Supplementary note: sequence changes in a three-helix minibinder against a DUF1805 domain-containing protein

The target is a DUF1805 domain-containing protein from Planctomycetota, and the stretch used here may be a single domain of a longer protein. The binder is a 92-residue helical minibinder. Every structure described is a computed model, and each verdict on binding was read from interface scores on those models, not from an experiment. Whether any of these designs binds in reality is unknown.

Target sequence: MSLTKLGYSHRILETPYGPVLGCSYRWPTGQYCAIHTDQGILGCGLYDCEVATKFSMPVAIARGTPDKPLREPEDLLEAKVAEVSEAAMQAGVVPGMTGLEAIAKLLRFS

Starting binder sequence: SKEAEAQKSFDEAKRLYKEGERLIEERGIKDRAVVRELFFLHQFIKLIEEIERDFKNSKDPEDIKLERIMLREQKEEALIMAKQALSKIKKQ

Folding the sequences together gives this model.
Amino acid sequence: MSLTKLGYSHRILETPYGPVLGCSYRWPTGQYCAIHTDQGILGCGLYDCEVATKFSMPVAIARGTPDKPLREPEDLLEAKVAEVSEAAMQAGVVPGMTGLEAIAKLLRFS
Amino acid sequence: SKEAEAQKSFDEAKRLYKEGERLIEERGIKDRAVVRELFFLHQFIKLIEEIERDFKNSKDPEDIKLERIMLREQKEEALIMAKQALSKIKKQ
Repeated sequence: MSLTKLGYSHRILETPYGPVLGCSYRWPTGQYCAIHTDQGILGCGLYDCEVATKFSMPVAIARGTPDKPLREPEDLLEAKVAEVSEAAMQAGVVPGMTGLEAIAKLLRFS
Repeated sequence: SKEAEAQKSFDEAKRLYKEGERLIEERGIKDRAVVRELFFLHQFIKLIEEIERDFKNSKDPEDIKLERIMLREQKEEALIMAKQALSKIKKQ
């Protein structure tokens, strides 16, 4: 296994609203995860909604809890959205909804 | 050293990101494919910085060794991404 590939994995996640791309990135002391759609991203706190707004990118940030940390992309579906870019809000994503609800909005956005 | 060369590449990638951000704003570039590449460059730079931050908190020599190899390659990739993004912006 190449050391350059230690941190990355991806897989198709099937949702009731369609398939999406789940990604996780790992390094020895940390990790983060994201779900990508053609229209936008549901990610952990590494994502930058201010810059996403500036670039008209639909981005929603979900946050875990101590009981349910965000380690794998599936965890994002059950988490609560905490921040959204303006483009994600235009797609109908609002803070407080679940990641799965956010994915439903992103998959219908055009 | 290899690490020092990679850091020069990463510093240049960050400079090119700021230039791209300035050009998008000054020229009013709205092309979604073009601005998306610059956004992904921004996010990649943040990832590298997060890994660097985590690395400073580790005392395990094996973690430090593996992370330095990983960061070297990622920093060089950031420059490649930055050059590609700037090329698209300048063609607008």

The site on the target combines a helix, several strands and the loops between them. Its surface is largely greasy and aromatic. Phe55, Val51 and Ala52 lie on the helix, with Met57 and Val59 just beyond it, while Trp27, Tyr32 and Leu46 form a second patch. Charge is sparse, the clearest cases being Lys54 and Asp48.

In the starting model, helix 2 of the binder carried most of the interface. Binder Phe39 sat on Val51, Ala52, Phe55, Met57 and Val59 of the target, and binder Leu47 sat on Trp27, Tyr32 and Leu46. Between them, His42 hydrogen-bonded to Asp48, and the side chain of Gln43 hydrogen-bonded to the backbone of Leu46 and Asp48. Helix 1 supplied Glu21, in a salt bridge with Lys54. Helix 3 touched the target's Leu3, Trp27 and Pro28. Each round below applied its swaps to the running best at that point.

Round one paired two swaps on helix 3, D63I and E67M. The pair was a better predicted binder than the start and became the running best. Asp63 had rested on the target's Pro28, and Ile63 covered both Pro28 and Thr29. Glu67 had only grazed Trp27 and Thr29, whereas Met67 settled on Pro28. Replacing two acids with greasy side chains probably suited this uncharged loop, though the round does not show how much each contributed.

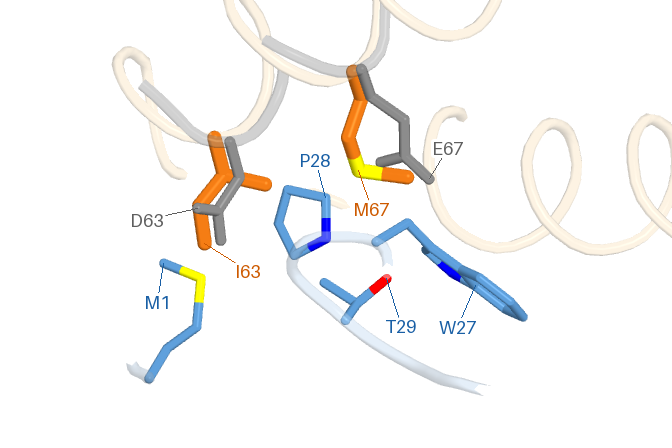
Swaps D63I and E67M near target residues Met1, Trp27, Pro28 and Thr29, with the old side chains in gray, the new ones in orange and the target's residues in blue. Each close-up shows one of several predicted models, with close polar atoms joined by dashes; only those that persist from model to model count as bonds in the text.

Round two brought R36K and E50N, both on helix 2. The pair was predicted to bind more weakly, so the running best was kept. Lys36 held the same contact with the target's Met57 that Arg36 had made. Glu50 had lain against Trp27, and the shorter Asn50 only brushed Trp27 and Leu46. That thinner contact may be part of the loss, but the swaps were not separated.

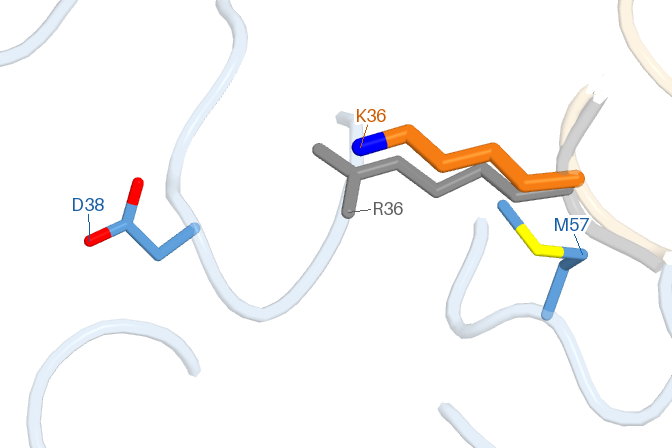
Swap R36K near target residues Asp38 and Met57.

In round three the swaps were H42F, in the middle of helix 2, and Q74I, near the end of helix 3. Together they were predicted to diminish binding and were not carried forward. Phe42 still lay against the target's Asp48 and Val51, but the hydrogen bond from His42 to Asp48 was gone, and phenylalanine has no polar group to replace it. Gln74 had skimmed Tyr8 and Tyr25, and Ile74 made no steady contact.

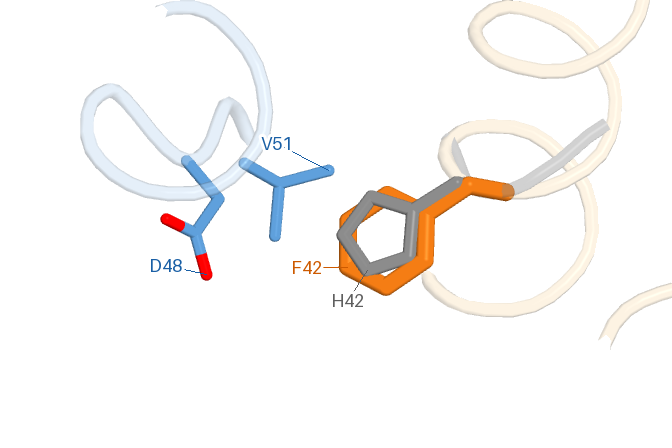
Swap H42F near target residues Asp48 and Val51.

Round four tried Q74I again, this time with F44V on helix 2. The result was inferior by the score, and the running best stood. Phe44 had only grazed the target's Tyr8, and the smaller Val44 did not reach the target at all. Ile74 now lay against Tyr25. Elsewhere the binder's His42 and Gln43 lost their hydrogen bonds to Asp48, which may matter more than either swapped contact.

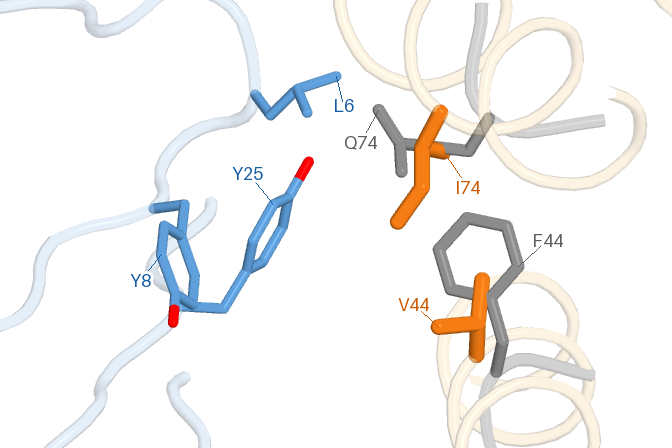
Swaps F44V and Q74I near target residues Leu6, Tyr8 and Tyr25.

Round five joined V34I on helix 2 to M70A on helix 3. The double swap was a poorer predicted binder and was dropped. Residue 34 made no steady contact with the target before or after. Met70 had covered the target's Tyr25 and Trp27, while Ala70 touched only Leu6. Alanine is probably too small to fill the space beside those two aromatic rings.

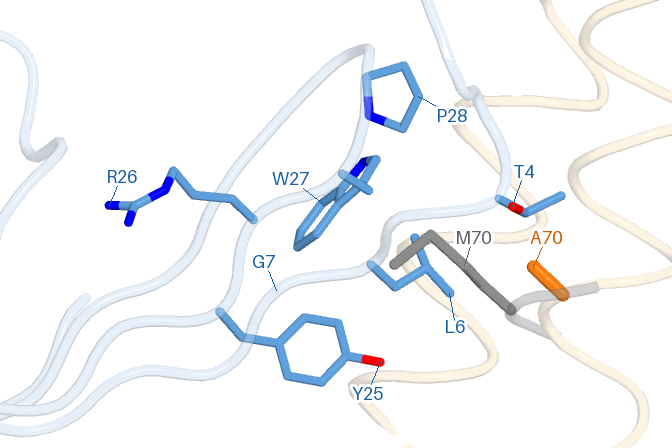
Swap M70A near target residues Thr4, Leu6, Gly7, Tyr25, Arg26, Trp27 and Pro28.

Round six put tyrosine at two places on helix 2, F39Y and Q43Y. The complex was predicted to be strongly destabilized, and the running best did not change. Tyr39 gave up Met57 but kept the rest of Phe39's target contacts, added Ile41 and Tyr47, and hydrogen-bonded to the backbone of Asp48. Tyr43 rested on Leu46 and Tyr47 but lost both of Gln43's hydrogen bonds to the target's backbone. Losing those bonds is a plausible cause, though the two swaps cannot be told apart.

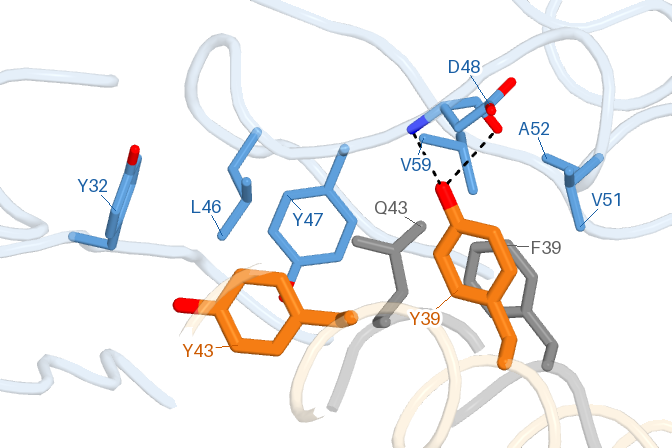
Swaps F39Y and Q43Y near target residues Tyr32, Leu46, Tyr47, Asp48, Val51, Ala52 and Val59.

Round seven removed two charges from helix 2 with R36L and D54N. The pair was predicted to bind more weakly and was set aside. Leu36 stayed on the target's Met57, and Asn54 kept Asp54's hydrogen bonds to Trp27 and Thr29, with its packing moved from Thr29 to Trp27. These contacts do not account for the drop.

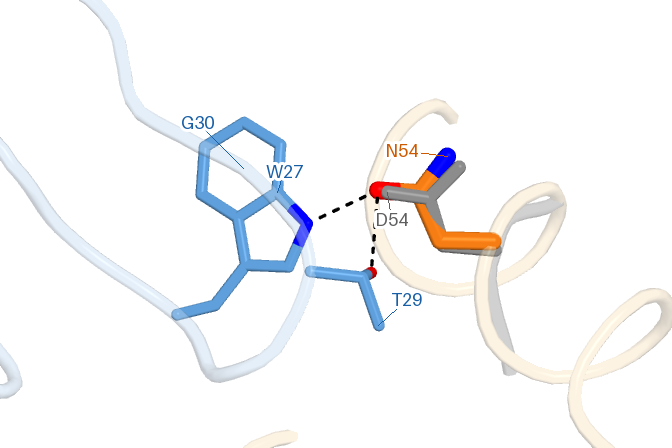
Swap D54N near target residues Trp27, Thr29 and Gly30.

Round eight combined F39M and E50R, again on helix 2. By the score this was far inferior, and the running best carried on. Met39 still reached the target's Ala52, Phe55, Met57 and Val59 but no longer touched Val51. Arg50 stayed on Trp27, as Glu50 had. Nearby, His42 lost its hydrogen bond to Asp48, and Gln43 lost its bond to the backbone of Leu46. A flexible methionine may hold this pocket less firmly than a flat aromatic ring.

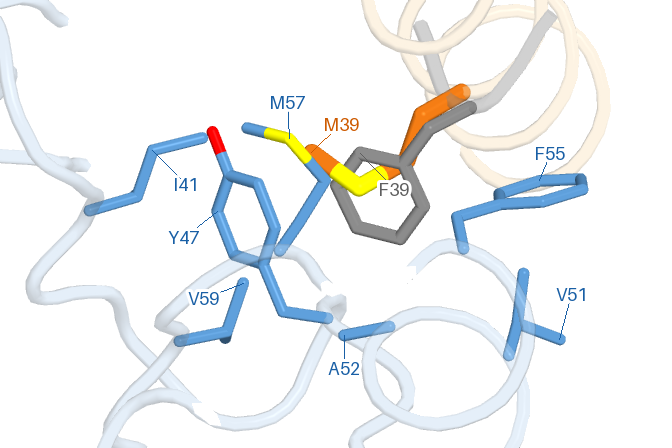
Swap F39M near target residues Ile41, Tyr47, Val51, Ala52, Phe55, Met57 and Val59.

Round nine set L47K on helix 2 beside L66F on helix 3. Predicted binding fell sharply, and neither swap was kept. Leu47 had sat among the target's Tyr25, Trp27, Tyr32 and Leu46, whereas Lys47 kept only the two tyrosines. Phe66 moved from Leu3 to Leu6 and Pro28. A positive charge in a mostly greasy pocket is the likelier problem, although L66F was present too.

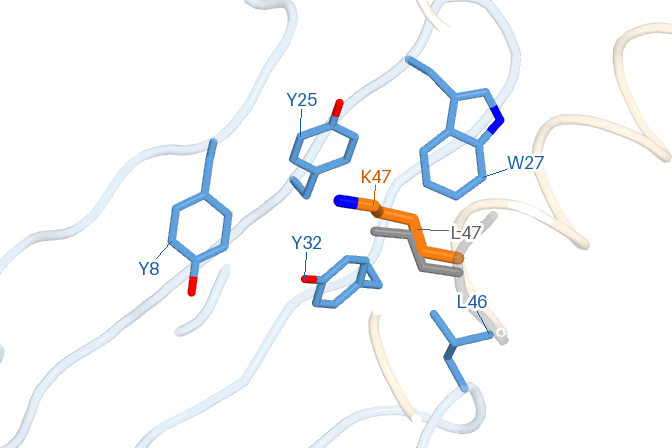
Swap L47K near target residues Tyr8, Tyr25, Trp27, Tyr32 and Leu46.

Round ten tested another charged residue at the same position, L47R, together with L38I. It was a much poorer predicted binder, and the running best was retained. Ile38 stayed on the target's Phe55, as Leu38 had. Arg47 kept Tyr25, Trp27 and Tyr32 and hydrogen-bonded to Tyr32, but lost Leu46. As with lysine, the cost of burying a charge may have outweighed the contacts that remained.

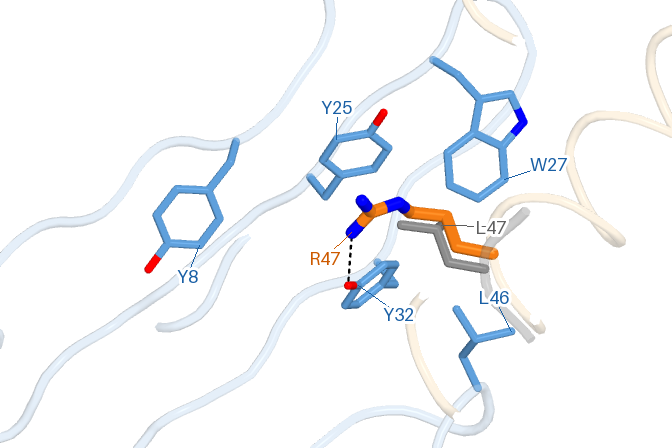
Swap L47R near target residues Tyr8, Tyr25, Trp27, Tyr32 and Leu46.

Round eleven paired F39I with E62V on helix 3. The outcome was again a loss in predicted binding, and the design went no further. Residue 62 touched nothing on the target in either form. Ile39 kept Val51, Ala52 and Met57 but let go of Phe55 and Val59. Isoleucine is smaller than phenylalanine and probably left part of the pocket unfilled.

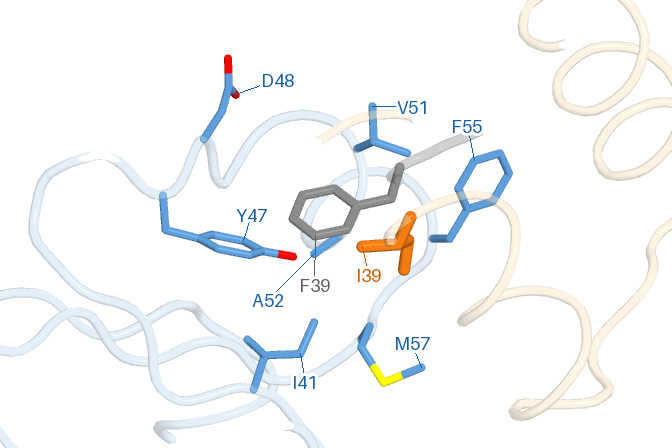
Swap F39I near target residues Ile41, Tyr47, Asp48, Val51, Ala52, Phe55 and Met57.

Round twelve made two changes on helix 2, V35A and L47Y. They were predicted to destabilize the complex, leaving the running best in place. Val35 had rested on the target's Phe55, which the smaller Ala35 barely met. Tyr47 kept Tyr25, Trp27 and Tyr32 but lost Leu46. Either loss could have contributed.

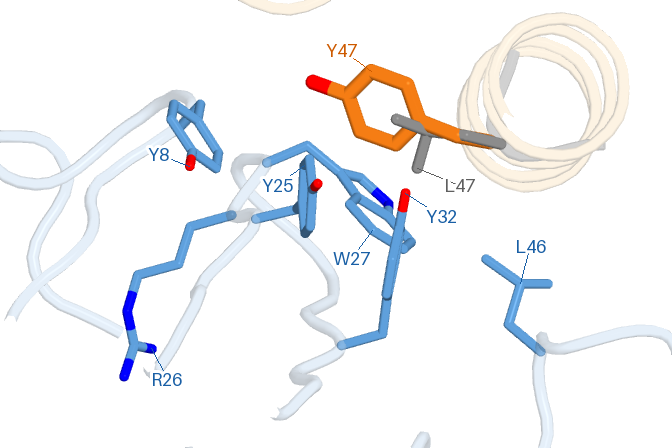
Swap L47Y near target residues Tyr8, Tyr25, Arg26, Trp27, Tyr32 and Leu46.

Round thirteen took E21Q on helix 1 and I63K on helix 3. The pair was a poorer predicted binder and was not adopted. Glu21 had formed a salt bridge with the target's Lys54 and lain against Phe55, while the uncharged Gln21 merely grazed Phe55. Lys63 kept Pro28 but lost Thr29. The missing salt bridge is a reasonable explanation, but I63K may share the blame.

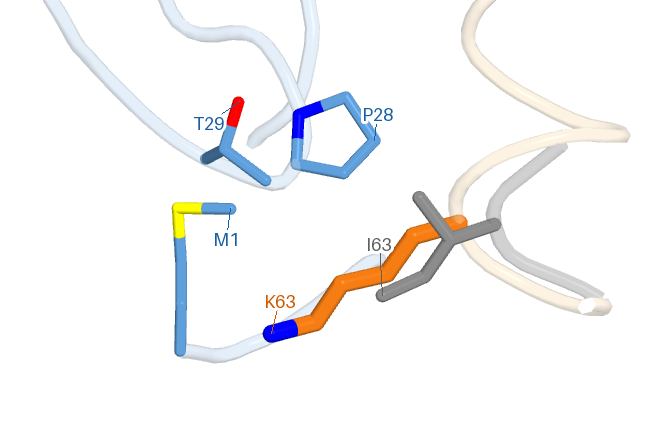
Swap I63K near target residues Met1, Pro28 and Thr29.

Round fourteen introduced F40W on helix 2 and L66M on helix 3. Binding was predicted to be far weaker, and the running best remained as it was. Trp40 lay on the target's His36 and Ile41, just as Phe40 had, and Met66 kept Leu3. The only contact lost was between the binder's Met70 and Tyr25, which seems too little to explain so large a fall.

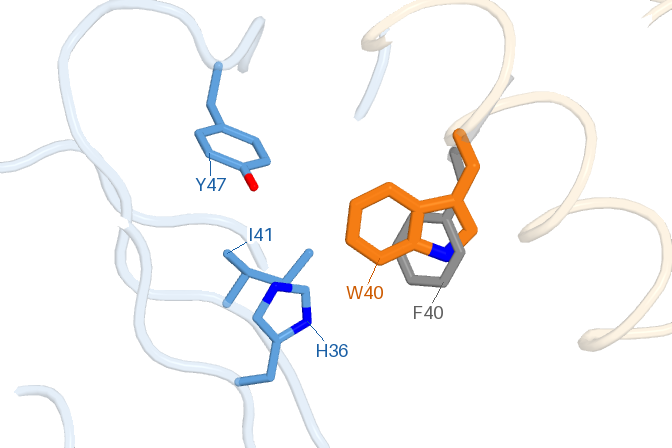
Swap F40W near target residues His36, Ile41 and Tyr47.

Round fifteen put polar side chains at two helix 2 positions, V35N and F44R. The pair was predicted to bind more tightly and became the new running best. Asn35 stayed against the target's Phe55, as Val35 had. Arg44 hydrogen-bonded to Tyr8, which Phe44 had only grazed. The binder's Gln74 also gained a hydrogen bond to Tyr25, and Lys46 gained one to the backbone of Leu46. The new polar contact at Tyr8 probably helped, but V35N was never tested apart from F44R.

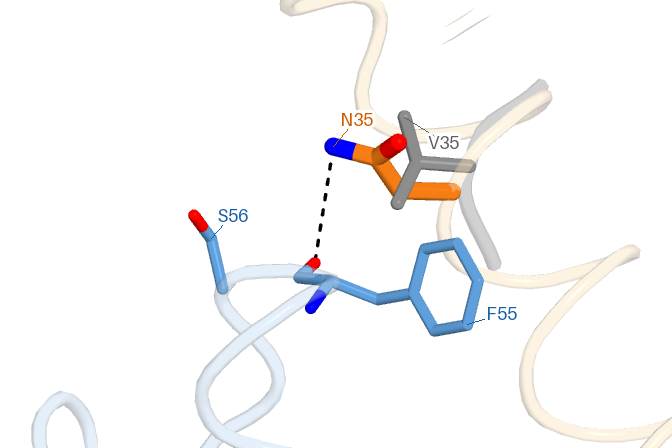
Swap V35N near target residues Phe55 and Ser56.

Round sixteen returned to helix 1 with E21R and to the end of helix 3 with Q74L. The two were predicted to diminish binding, and the round fifteen design stayed in front. Arg21 lay against the target's Phe55 but brought a positive charge close to Lys54, where Glu21 had made a salt bridge. Leu74 still packed against Tyr8 and Tyr25 but lost Gln74's hydrogen bonds to both. Repulsion between like charges is one likely reason.

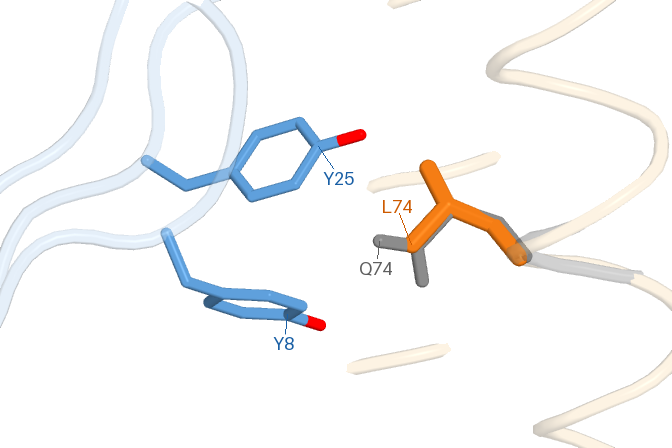
Swap Q74L near target residues Tyr8 and Tyr25.

Round seventeen placed larger aromatic rings on helix 3 with L66F and M70W. The design was inferior by the score and was discarded. Phe66 kept the target's Leu3 and Leu6 but lost Pro28. Trp70 packed on Tyr25 and hydrogen-bonded to it, yet gave up Leu6 and Trp27. Arg44 and Gln74 also lost their hydrogen bonds to Tyr8. The bulkier rings may have fitted poorly here.

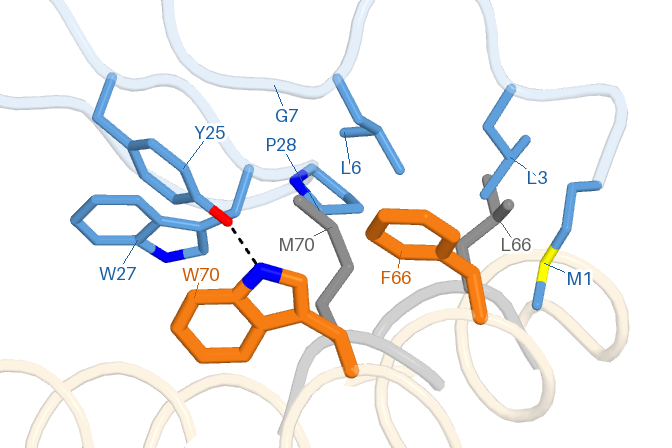
Swaps L66F and M70W near target residues Met1, Leu3, Leu6, Gly7, Tyr25, Trp27 and Pro28.

Round eighteen joined Y17W on helix 1 to R32Y at the start of helix 2. This was a poorer predicted binder, and the running best held. Trp17 kept the target's Phe55 and added Val51. Arg32 had hydrogen-bonded to the backbone of Asp38, whereas Tyr32 bonded to the backbone of Gly40 and spread over Asp38, Gln39, Gly40, Met57 and Pro58. Both swaps gained contact, so their own contacts do not explain the loss. Asn35 did lose Phe55, and Gln43 lost its bond to the backbone of Asp48.

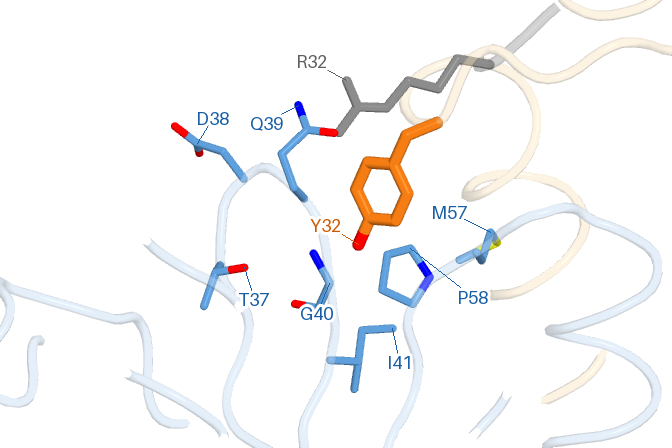
Swap R32Y near target residues Thr37, Asp38, Gln39, Gly40, Ile41, Met57 and Pro58.

Round nineteen changed both main greasy anchors of helix 2, with F39L and L47Y. Predicted binding dropped steeply, and the running best was unchanged. In that design Phe39 touched the target's Tyr47, Val51, Ala52, Phe55, Met57 and Val59, and Leu47 touched Tyr25, Trp27, Tyr32 and Leu46. The double variant gave no reliable placement on the target, so its contacts cannot be compared. Disturbing both anchors at once may have been too much.

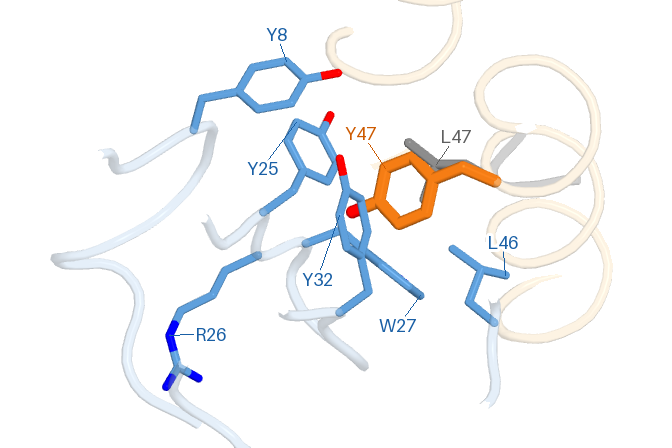
Swap L47Y, laid onto the earlier design's pose, near target residues Tyr8, Tyr25, Arg26, Trp27, Tyr32 and Leu46.

The best design overall was therefore the one from round fifteen, which carries D63I, E67M, V35N and F44R. It was a far better predicted binder than the start, and its modelled interface was confident.

Final binder sequence: SKEAEAQKSFDEAKRLYKEGERLIEERGIKDRAVNRELFFLHQRIKLIEEIERDFKNSKDPEIIKLMRIMLREQKEEALIMAKQALSKIKKQ

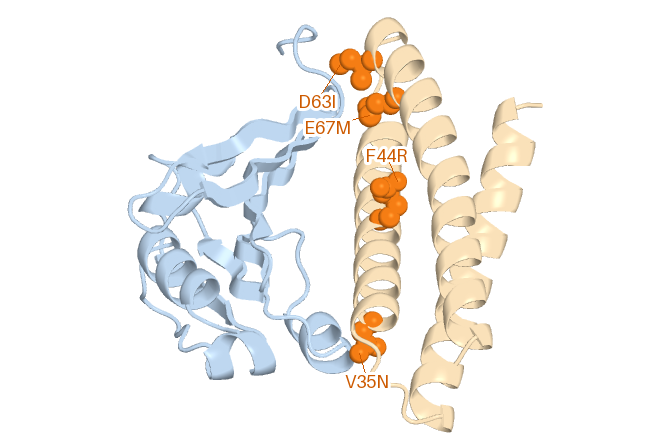
The whole final complex, with the target in pale blue, the binder in pale orange and the side chains that differ from the start as orange spheres.

Taken together, the predictions favor a binder that presents two greasy anchors from its central helix. Position 39 calls for phenylalanine against the target's Val51, Ala52, Phe55, Met57 and Val59, since tyrosine, methionine, isoleucine and leucine all ranked lower there. Position 47 calls for leucine among Tyr25, Trp27, Tyr32 and Leu46, where lysine, arginine and tyrosine all fared worse. Each of those variants came with a second swap, so the evidence lies in the repeated pattern and not in any single round.

Around the anchors, the predictions favor a few well-placed polar groups. These are an acid at position 21 for Lys54, histidine at 42 for Asp48, glutamine at 43 for the backbone of Leu46 and Asp48, and glutamine at 74 for Tyr8 and Tyr25. Arginine at 44, facing Tyr8, arrived in a winning pair with asparagine at 35, so the credit stays shared. On helix 3, isoleucine at 63 and methionine at 67 suit the loop around Pro28, again as a pair. Leucine at 66 and methionine at 70 outranked the alternatives tried, including larger aromatics at both positions and alanine at 70.

What the predictions advise against is a charge in the pocket around Leu47, a positive side chain facing Lys54, and the loss of hydrogen bonds to Asp48 or to the backbone beside it. Extra contact alone is a poor guide, because some swaps that kept or widened their contacts still ranked lower.